Mutating a nanobody against a probable 2-phosphosulfolactate phosphatase

The target is a probable 2-phosphosulfolactate phosphatase from Paenibacillus, possibly a single domain of it: MQVDVIASVNEARAIELANRTVIVIDVLRATSTIITALAHGASGILPVETVQQAKQAARDGDITGGERNCKKIPGFDAGNSPFEYMGESVYGKRVVLTTSNGTRAIHKASKADVILAGAFLNASECARTAYQLRKDIAVLCAGTQDEFAFEDALCAGLIVAELFRLGRQEQEMRTNDLGSILVSAYRHHEGAIPEALLACSGGMRLAKLGYANDVEYCAGIDTVSVVPVWVQQMMLPFAT

The starting nanobody, numbered sequentially along its chain, is: EVQLVESGGGLVQAGGSLRLSCVASGITIRNSLLAWYRQPPGNERDWVATIVNSLTVYADSVKGRFTVSRDNAKNTLYLQMNSLEPEDTATYYCWDGKHKIWGQGTLVTVSS

Backbone model:
Amino acid sequence: MQVDVIASVNEARAIELANRTVIVIDVLRATSTIITALAHGASGILPVETVQQAKQAARDGDITGGERNCKKIPGFDAGNSPFEYMGESVYGKRVVLTTSNGTRAIHKASKADVILAGAFLNASECARTAYQLRKDIAVLCAGTQDEFAFEDALCAGLIVAELFRLGRQEQEMRTNDLGSILVSAYRHHEGAIPEALLACSGGMRLAKLGYANDVEYCAGIDTVSVVPVWVQQMMLPFAT
Amino acid sequence: EVQLVESGGGLVQAGGSLRLSCVASGITIRNSLLAWYRQPPGNERDWVATIVNSLTVYADSVKGRFTVSRDNAKNTLYLQMNSLEPEDTATYYCWDGKHKIWGQGTLVTVSS
């Protein structure tokens, strides 16, 4: 089984994603928020790329959510803080979500056979789900403004490490050079992930905007087991 | 056997207090995202509070009145409910997001 890490959406080519399971990662905050909303009983997440698409897609009873420049979109029910997808009572409701990077990354992966949402929150279950689908895997880091994001890369390293652990004694596991380096980077920070995320550029930006608790929450490893899967343009809980 | 069991519900007068417990068996709750929900008679389940690691989050309707905590040594989640109002009348459920399991519920009735 081949597991390749892609550092940002701009480095992804559709041909590299074809015939694979793609794990999309946007730790701060989009995939962490998607995972949190589904973990609190949202019926599904409809990720859209624009505010206008969100307004056009929203129906009575939907929750509208999203951010631009880390700020809630005016007139929406929620921003992109995971805590807002607990406090708005998302149970049984569809969430229409637009974010600067994460929703674009999900749509970029549209040529993949399967698209999963991963974060630190669900890392082991996300890895297990991808492994059991018996396809080669691409771990797609969303990045920030077309650049590499420290937090996405560390999470990718954890997921690659988990996939190699699952494949040990069962089959040959291979990764690209980026995958190999990021496993080492994750292990260097293991036991201090919250501190590492608060110190990186994405975490510092969120903390300056008053979202330090979001960073600490998103750094939690394996606190939930829901794995969002892309089905007919929606992220739904993967059925086990 | 894996289960969550709530207890501590009952009838209480407005302004009173109750402490709910949720004891886990067959799993460890230490690292789980844990939540309390409530279902008022004839209504859908509403989120009450979440605890994950050291972070706690509350619904606006219960802020300042309810406190969620856990005791990892006892494998137990707690909800301390103070200044209870008739609108707090519901069946209260605990939920573990890591193991994806619900408790059976405990009924809280707040009389005027």

All the structures here are computed, so every effect on binding is a prediction and not a measurement.

1. We begin with N53S/K98I, which is computed to be strongly unfavorable. In the parent sequence, CDR2 residue Asn53 only grazes the target's Gly220. Lys98, in CDR3, does much more: it lies against the target's Asp222 and hydrogen bonds to the backbone there, while its own backbone bonds to target residues Thr223 and Ser225. The mutant has no reliable docking position. Losing the lysine is the natural suspect, but this design cannot separate the two mutations.

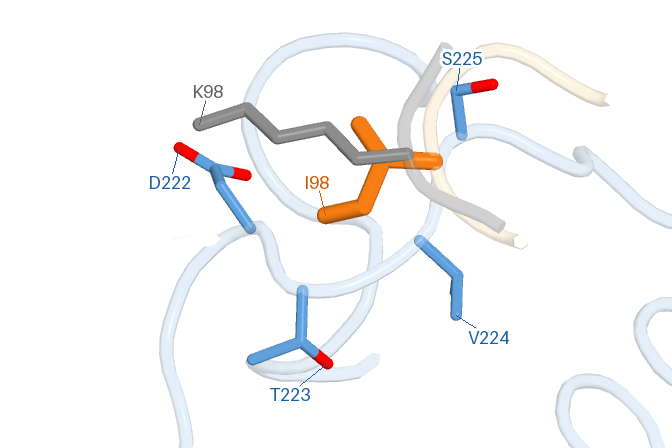
K98I is laid onto the parent's pose beside target residues Asp222 to Ser225, with the old side chain in gray, the new one in orange and the target in blue. Each close-up shows one of several predicted models, with close polar atoms joined by dashes; the text follows the consensus of the predictions, so the two can differ.

2. With N31G/K100G, the modelled interaction gets weaker. In CDR1, position 31 skims the target's Asp222 and Thr223 both before and after. In CDR3, Lys100 rests on the target's Ser225, which glycine hardly reaches. The nanobody's Gly97 gains a bond to Ser225, but its Lys98 loses the bond to the Asp222 backbone. Lost packing or a floppier backbone could be responsible, and we keep neither mutation.

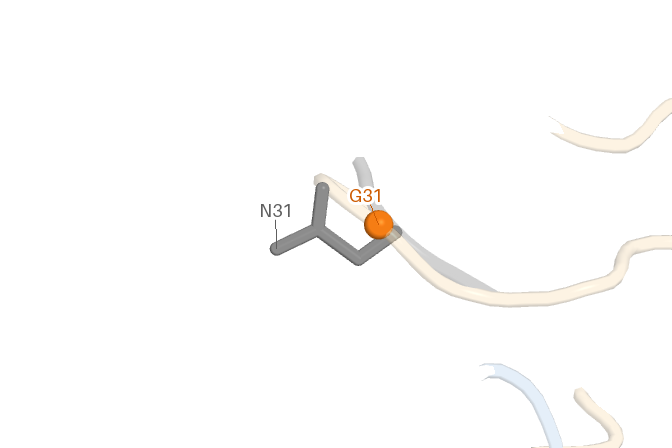
N31G is shown close up, with no target residue near enough to be drawn.

3. K98H scores far below the parent sequence. Histidine retains the packing and hydrogen bond at the target's Asp222 and the bond to Ser225, losing only the backbone pairing with Thr223. That seems too little to explain so large a drop. Perhaps a flexible, positively charged side chain suits this acidic spot better than a mostly neutral ring.

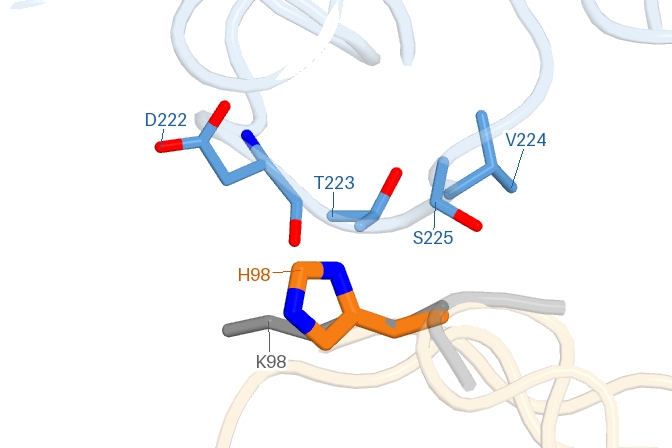
K98H is shown with target residues Asp222, Thr223, Val224 and Ser225.

4. L55Y, in CDR2, is predicted to stabilize the complex. Leucine sits on the target's helical residues Asn213, Glu216 and Tyr217. Tyrosine gives up Tyr217, but reaches Phe83 and adds hydrogen bonds to Asn213 and Glu216. A broad ring plausibly suits this partly aromatic, partly polar surface. Elsewhere, the nanobody's Tyr37 meets the target's Tyr91, while its Leu33 and Thr50 lose some packing. This design becomes the parent sequence.

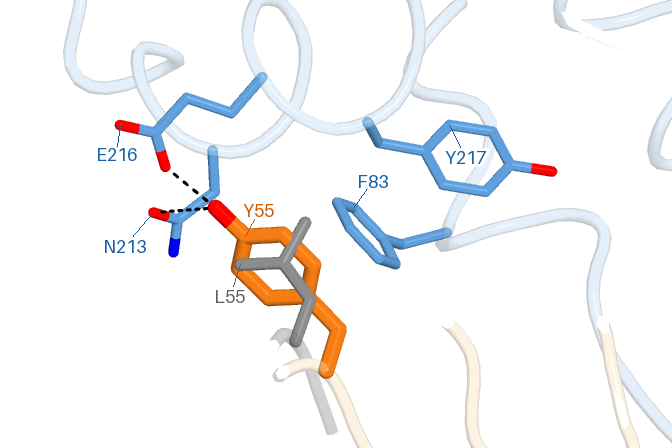
L55Y is shown with target residues Phe83, Asn213, Glu216 and Tyr217.

5. G97Y underperforms badly in silico. Gly97, in CDR3, pairs its backbone with that of the target's Ser225, and with tyrosine here no dependable complex emerges. Backbone pairing draws two chains close together, so there may be no room for a large ring, or the loop may need a shape that glycine adopts easily.

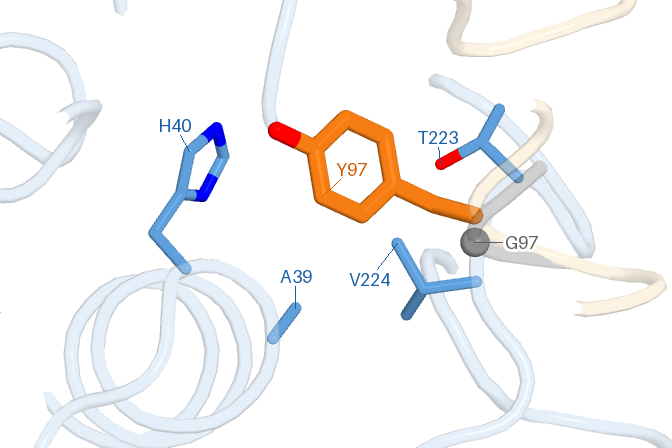
G97Y is shown with target residues Ala39, His40, Thr223 and Val224.

6. Next comes V52F in CDR2, and it scores below the parent sequence. Phenylalanine touches the same target residues as valine, Tyr217 and Thr223, so the extra bulk finds no new partner. The nanobody's Thr50, Trp95 and Lys98 gain contacts, while its Tyr37 loses the target's Tyr91. These changes do not clearly explain the result, though valine may already fit the space well.

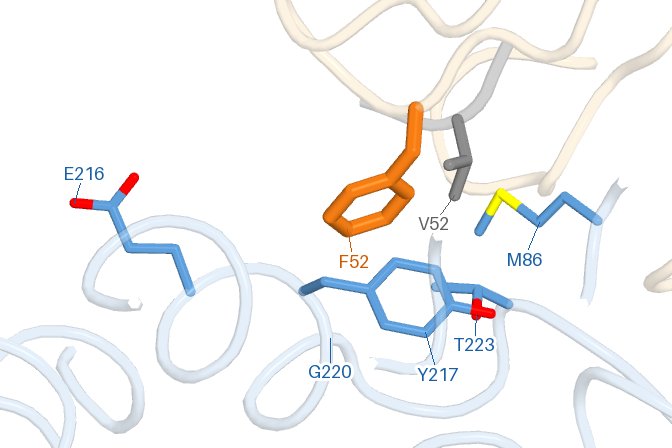
V52F is shown with target residues Met86, Glu216, Tyr217, Gly220 and Thr223.

7. V52P/Y55K is predicted to destabilize the complex. Proline keeps the target's Tyr217 but loses Thr223. Lysine keeps only Phe83, shedding tyrosine's packing and hydrogen bonds at Asn213 and Glu216. Some contacts are gained elsewhere, but the nanobody's Leu33, Tyr37 and Val57 each lose one, and its Asp60 comes near the target's Glu88, another negative charge. Either mutation could be driving this rearrangement.

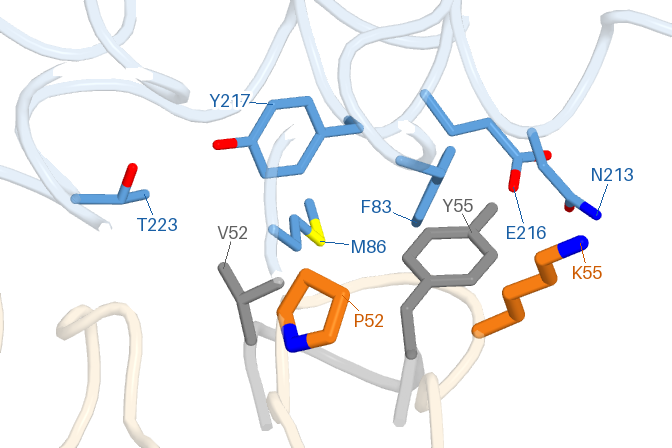
V52P/Y55K is shown with target residues Phe83, Met86, Asn213, Glu216, Tyr217 and Thr223.

8. For A59I, the modelled interaction gets much weaker. Ala59, in CDR2, just brushes the target's Glu88, whereas isoleucine presses against it. Why would an added contact cost so much? One possibility is that a branched hydrocarbon crowds the carboxylate and screens it from water while offering no polar partner in return.

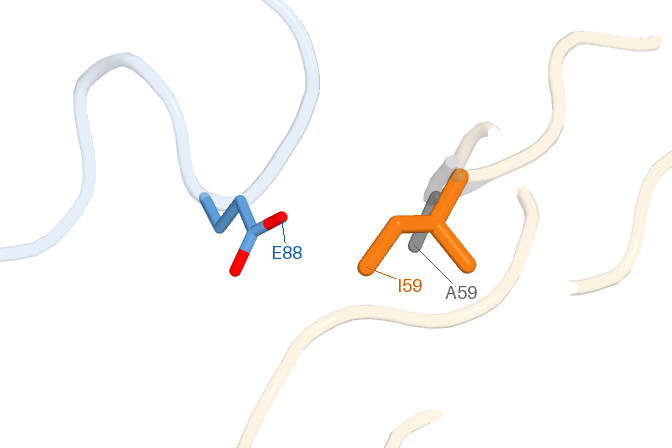
A59I is shown with the target's Glu88.

9. K100R outperforms the parent sequence in silico. Both side chains lie against the target's Ser225, and the only new contact is elsewhere, between the nanobody's Thr50 and the target's Met86. The contacts therefore offer little explanation. Arginine preserves the positive charge, and its broad, flat tip may cover this loop better. We carry Arg100 forward alongside Tyr55.

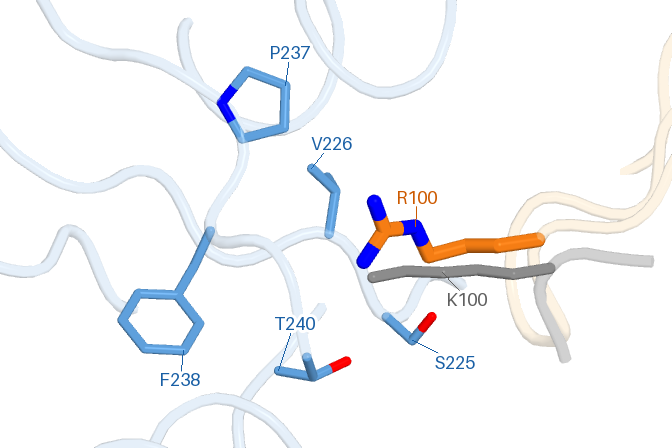
K100R is shown with target residues Ser225, Val226, Pro237, Phe238 and Thr240.

10. L33W, in CDR1, is computed to be highly unfavorable. Leu33 nestles against the target's His40 and Val224, and its backbone pairs with that of Thr223, so it links a helix to a loop. With tryptophan, the nanobody has no convincing placement. The site may be closely matched to leucine's size and shape.

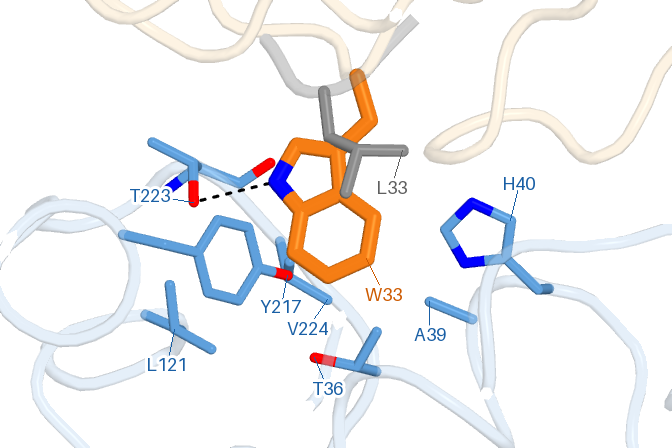
L33W is shown with target residues Thr36, Ala39, His40, Leu121, Tyr217, Thr223 and Val224.

11. Y55K on its own scores below the parent sequence. This time lysine keeps the packing on the target's Phe83 and Asn213, hydrogen bonds to Asn213, and trades tyrosine's contacts with Glu216 for a salt bridge. The nanobody's Trp47 also reaches the target's Glu88. It all looks attractive, yet the result suggests that a ring's packing is worth more at this position than a charge pair.

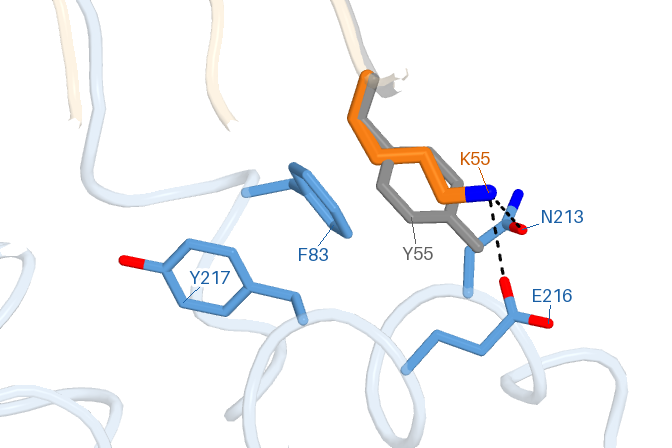
Y55K is shown with target residues Phe83, Asn213, Glu216 and Tyr217.

12. L33V/V57I is predicted to destabilize the complex severely. In the parent sequence, Leu33 holds the target's His40 and Val224, and CDR2 residue Val57 covers its Phe83 and Met86. One side chain shrinks and the other grows, each by a single carbon, and the binding position becomes uncertain. A need for leucine's shape at 33 would fit both this and L33W, but V57I may contribute.

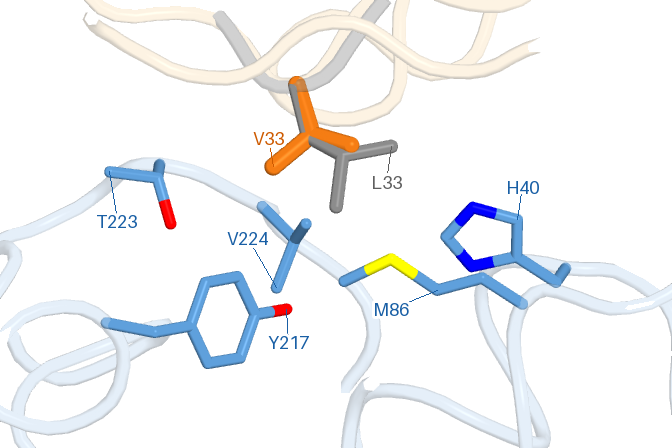
L33V is shown with target residues His40, Met86, Tyr217, Thr223 and Val224.

13. K98S underperforms in silico. Serine maintains the hydrogen bonds to the target's Asp222 and Ser225, shifts its packing from Asp222 to Thr223, and makes the backbone pairing with Thr223 that the current parent sequence lacks. The nanobody's Trp95 and Gly97 gain contacts too. So that pairing is not enough by itself. As with histidine, what may be missing is a long, positive side chain beside Asp222.

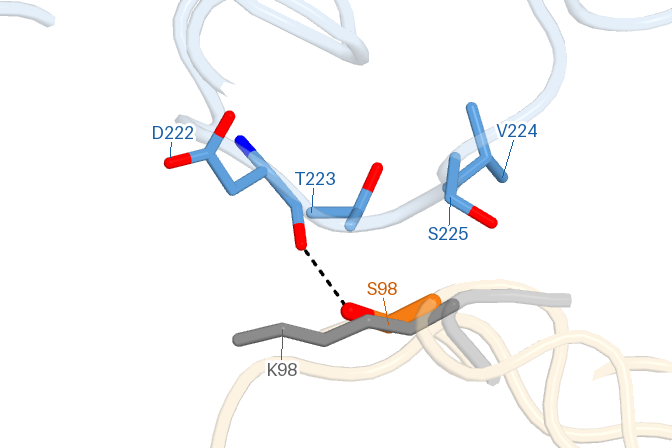
K98S is shown with target residues Asp222, Thr223, Val224 and Ser225.

14. N31L/K98P scores far below the parent sequence. In that parent, Asn31 hydrogen bonds to the target's backbone at Ile221 and Asp222, and Lys98 engages Asp222 and Ser225. The mutant cannot be placed with confidence. Leucine has no polar side chain, and proline lacks both the charge and a backbone NH. Either could disrupt the hold on this loop.

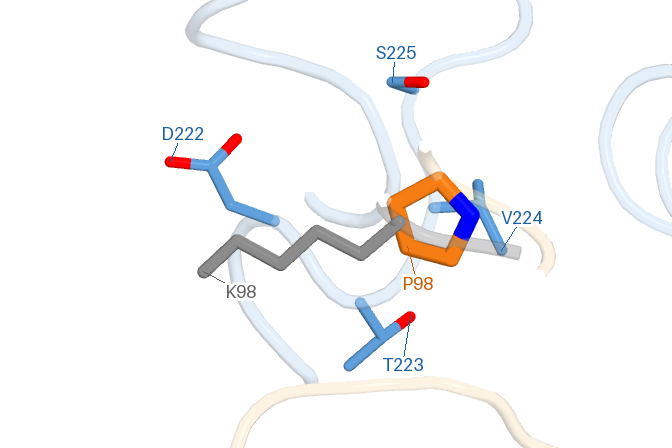
K98P is laid onto the parent's pose beside target residues Asp222 to Ser225.

15. With S54R/Y55F, the modelled interaction gets stronger. Ser54, in CDR2, has no persistent target contact in the parent sequence. Arginine hydrogen bonds to the target's Asn213 and lies along Glu216, forming a salt bridge with it. Phenylalanine loses tyrosine's hydrogen bonds, but still covers Phe83, Asn213 and Glu216, and adds Tyr217. The two seem to divide the polar work and the packing between them, although neither can be credited alone. We keep both.

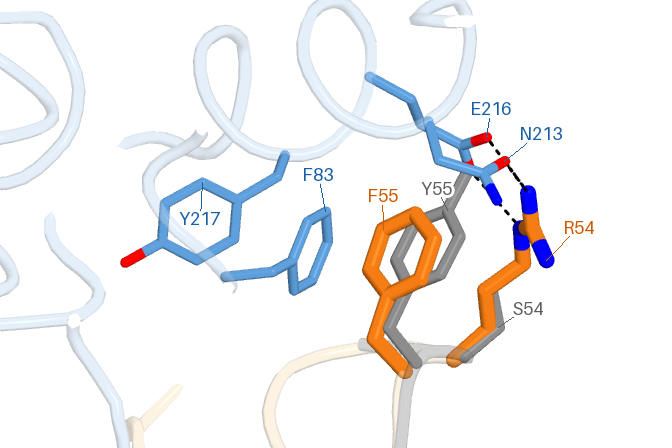
S54R/Y55F is shown with target residues Phe83, Asn213, Glu216 and Tyr217.

The best design overall carries S54R/L55F/K100R. It scores far above the starting nanobody, and its interface is predicted with confidence. Its sequence is: EVQLVESGGGLVQAGGSLRLSCVASGITIRNSLLAWYRQPPGNERDWVATIVNRFTVYADSVKGRFTVSRDNAKNTLYLQMNSLEPEDTATYYCWDGKHRIWGQGTLVTVSS

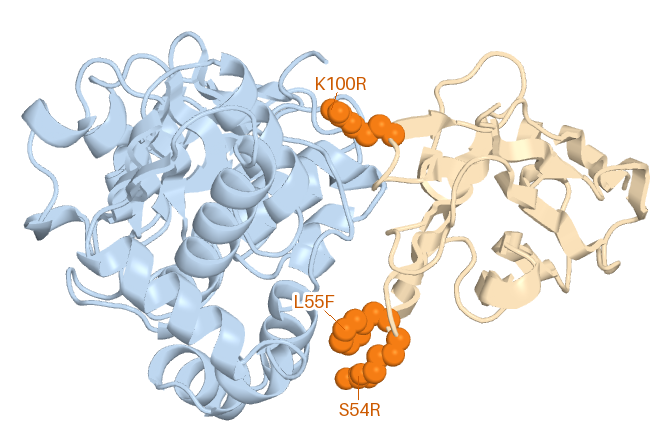
The whole final complex is shown with the target in pale blue, the nanobody in pale orange and the side chains that differ from the start as orange spheres.

So what does this target want from a binder? On its helical surface, the predictions favor an aromatic ring at nanobody position 55, covering the target's Phe83, Asn213, Glu216 and Tyr217. The best design puts the positive partner for Glu216 next door, at 54, and has compact valines at 52 and 57.

Along the target's loop from Ile221 to Ser225, the predictions favor preserving hydrogen bonds, many of them to backbone atoms. The nanobody supplies Leu33 against His40 and Val224, Gly97 paired with Ser225, Lys98 beside Asp222, and Arg100 on Ser225. Its Asn31 also bonds to this loop, though it was never changed alone. Nanobody residues Tyr37, Arg45, Trp47, Thr50 and Trp95 complete the interface around the target's Ala39, His40, Met86 to Glu88, and Tyr91, and their alternatives remain untested.

The predictions argue against added bulk at nanobody positions 33, 52, 59 and 97, against replacing Lys98 with a mostly or wholly neutral residue, and against exchanging the ring at 55 for lysine, even when that buys a salt bridge.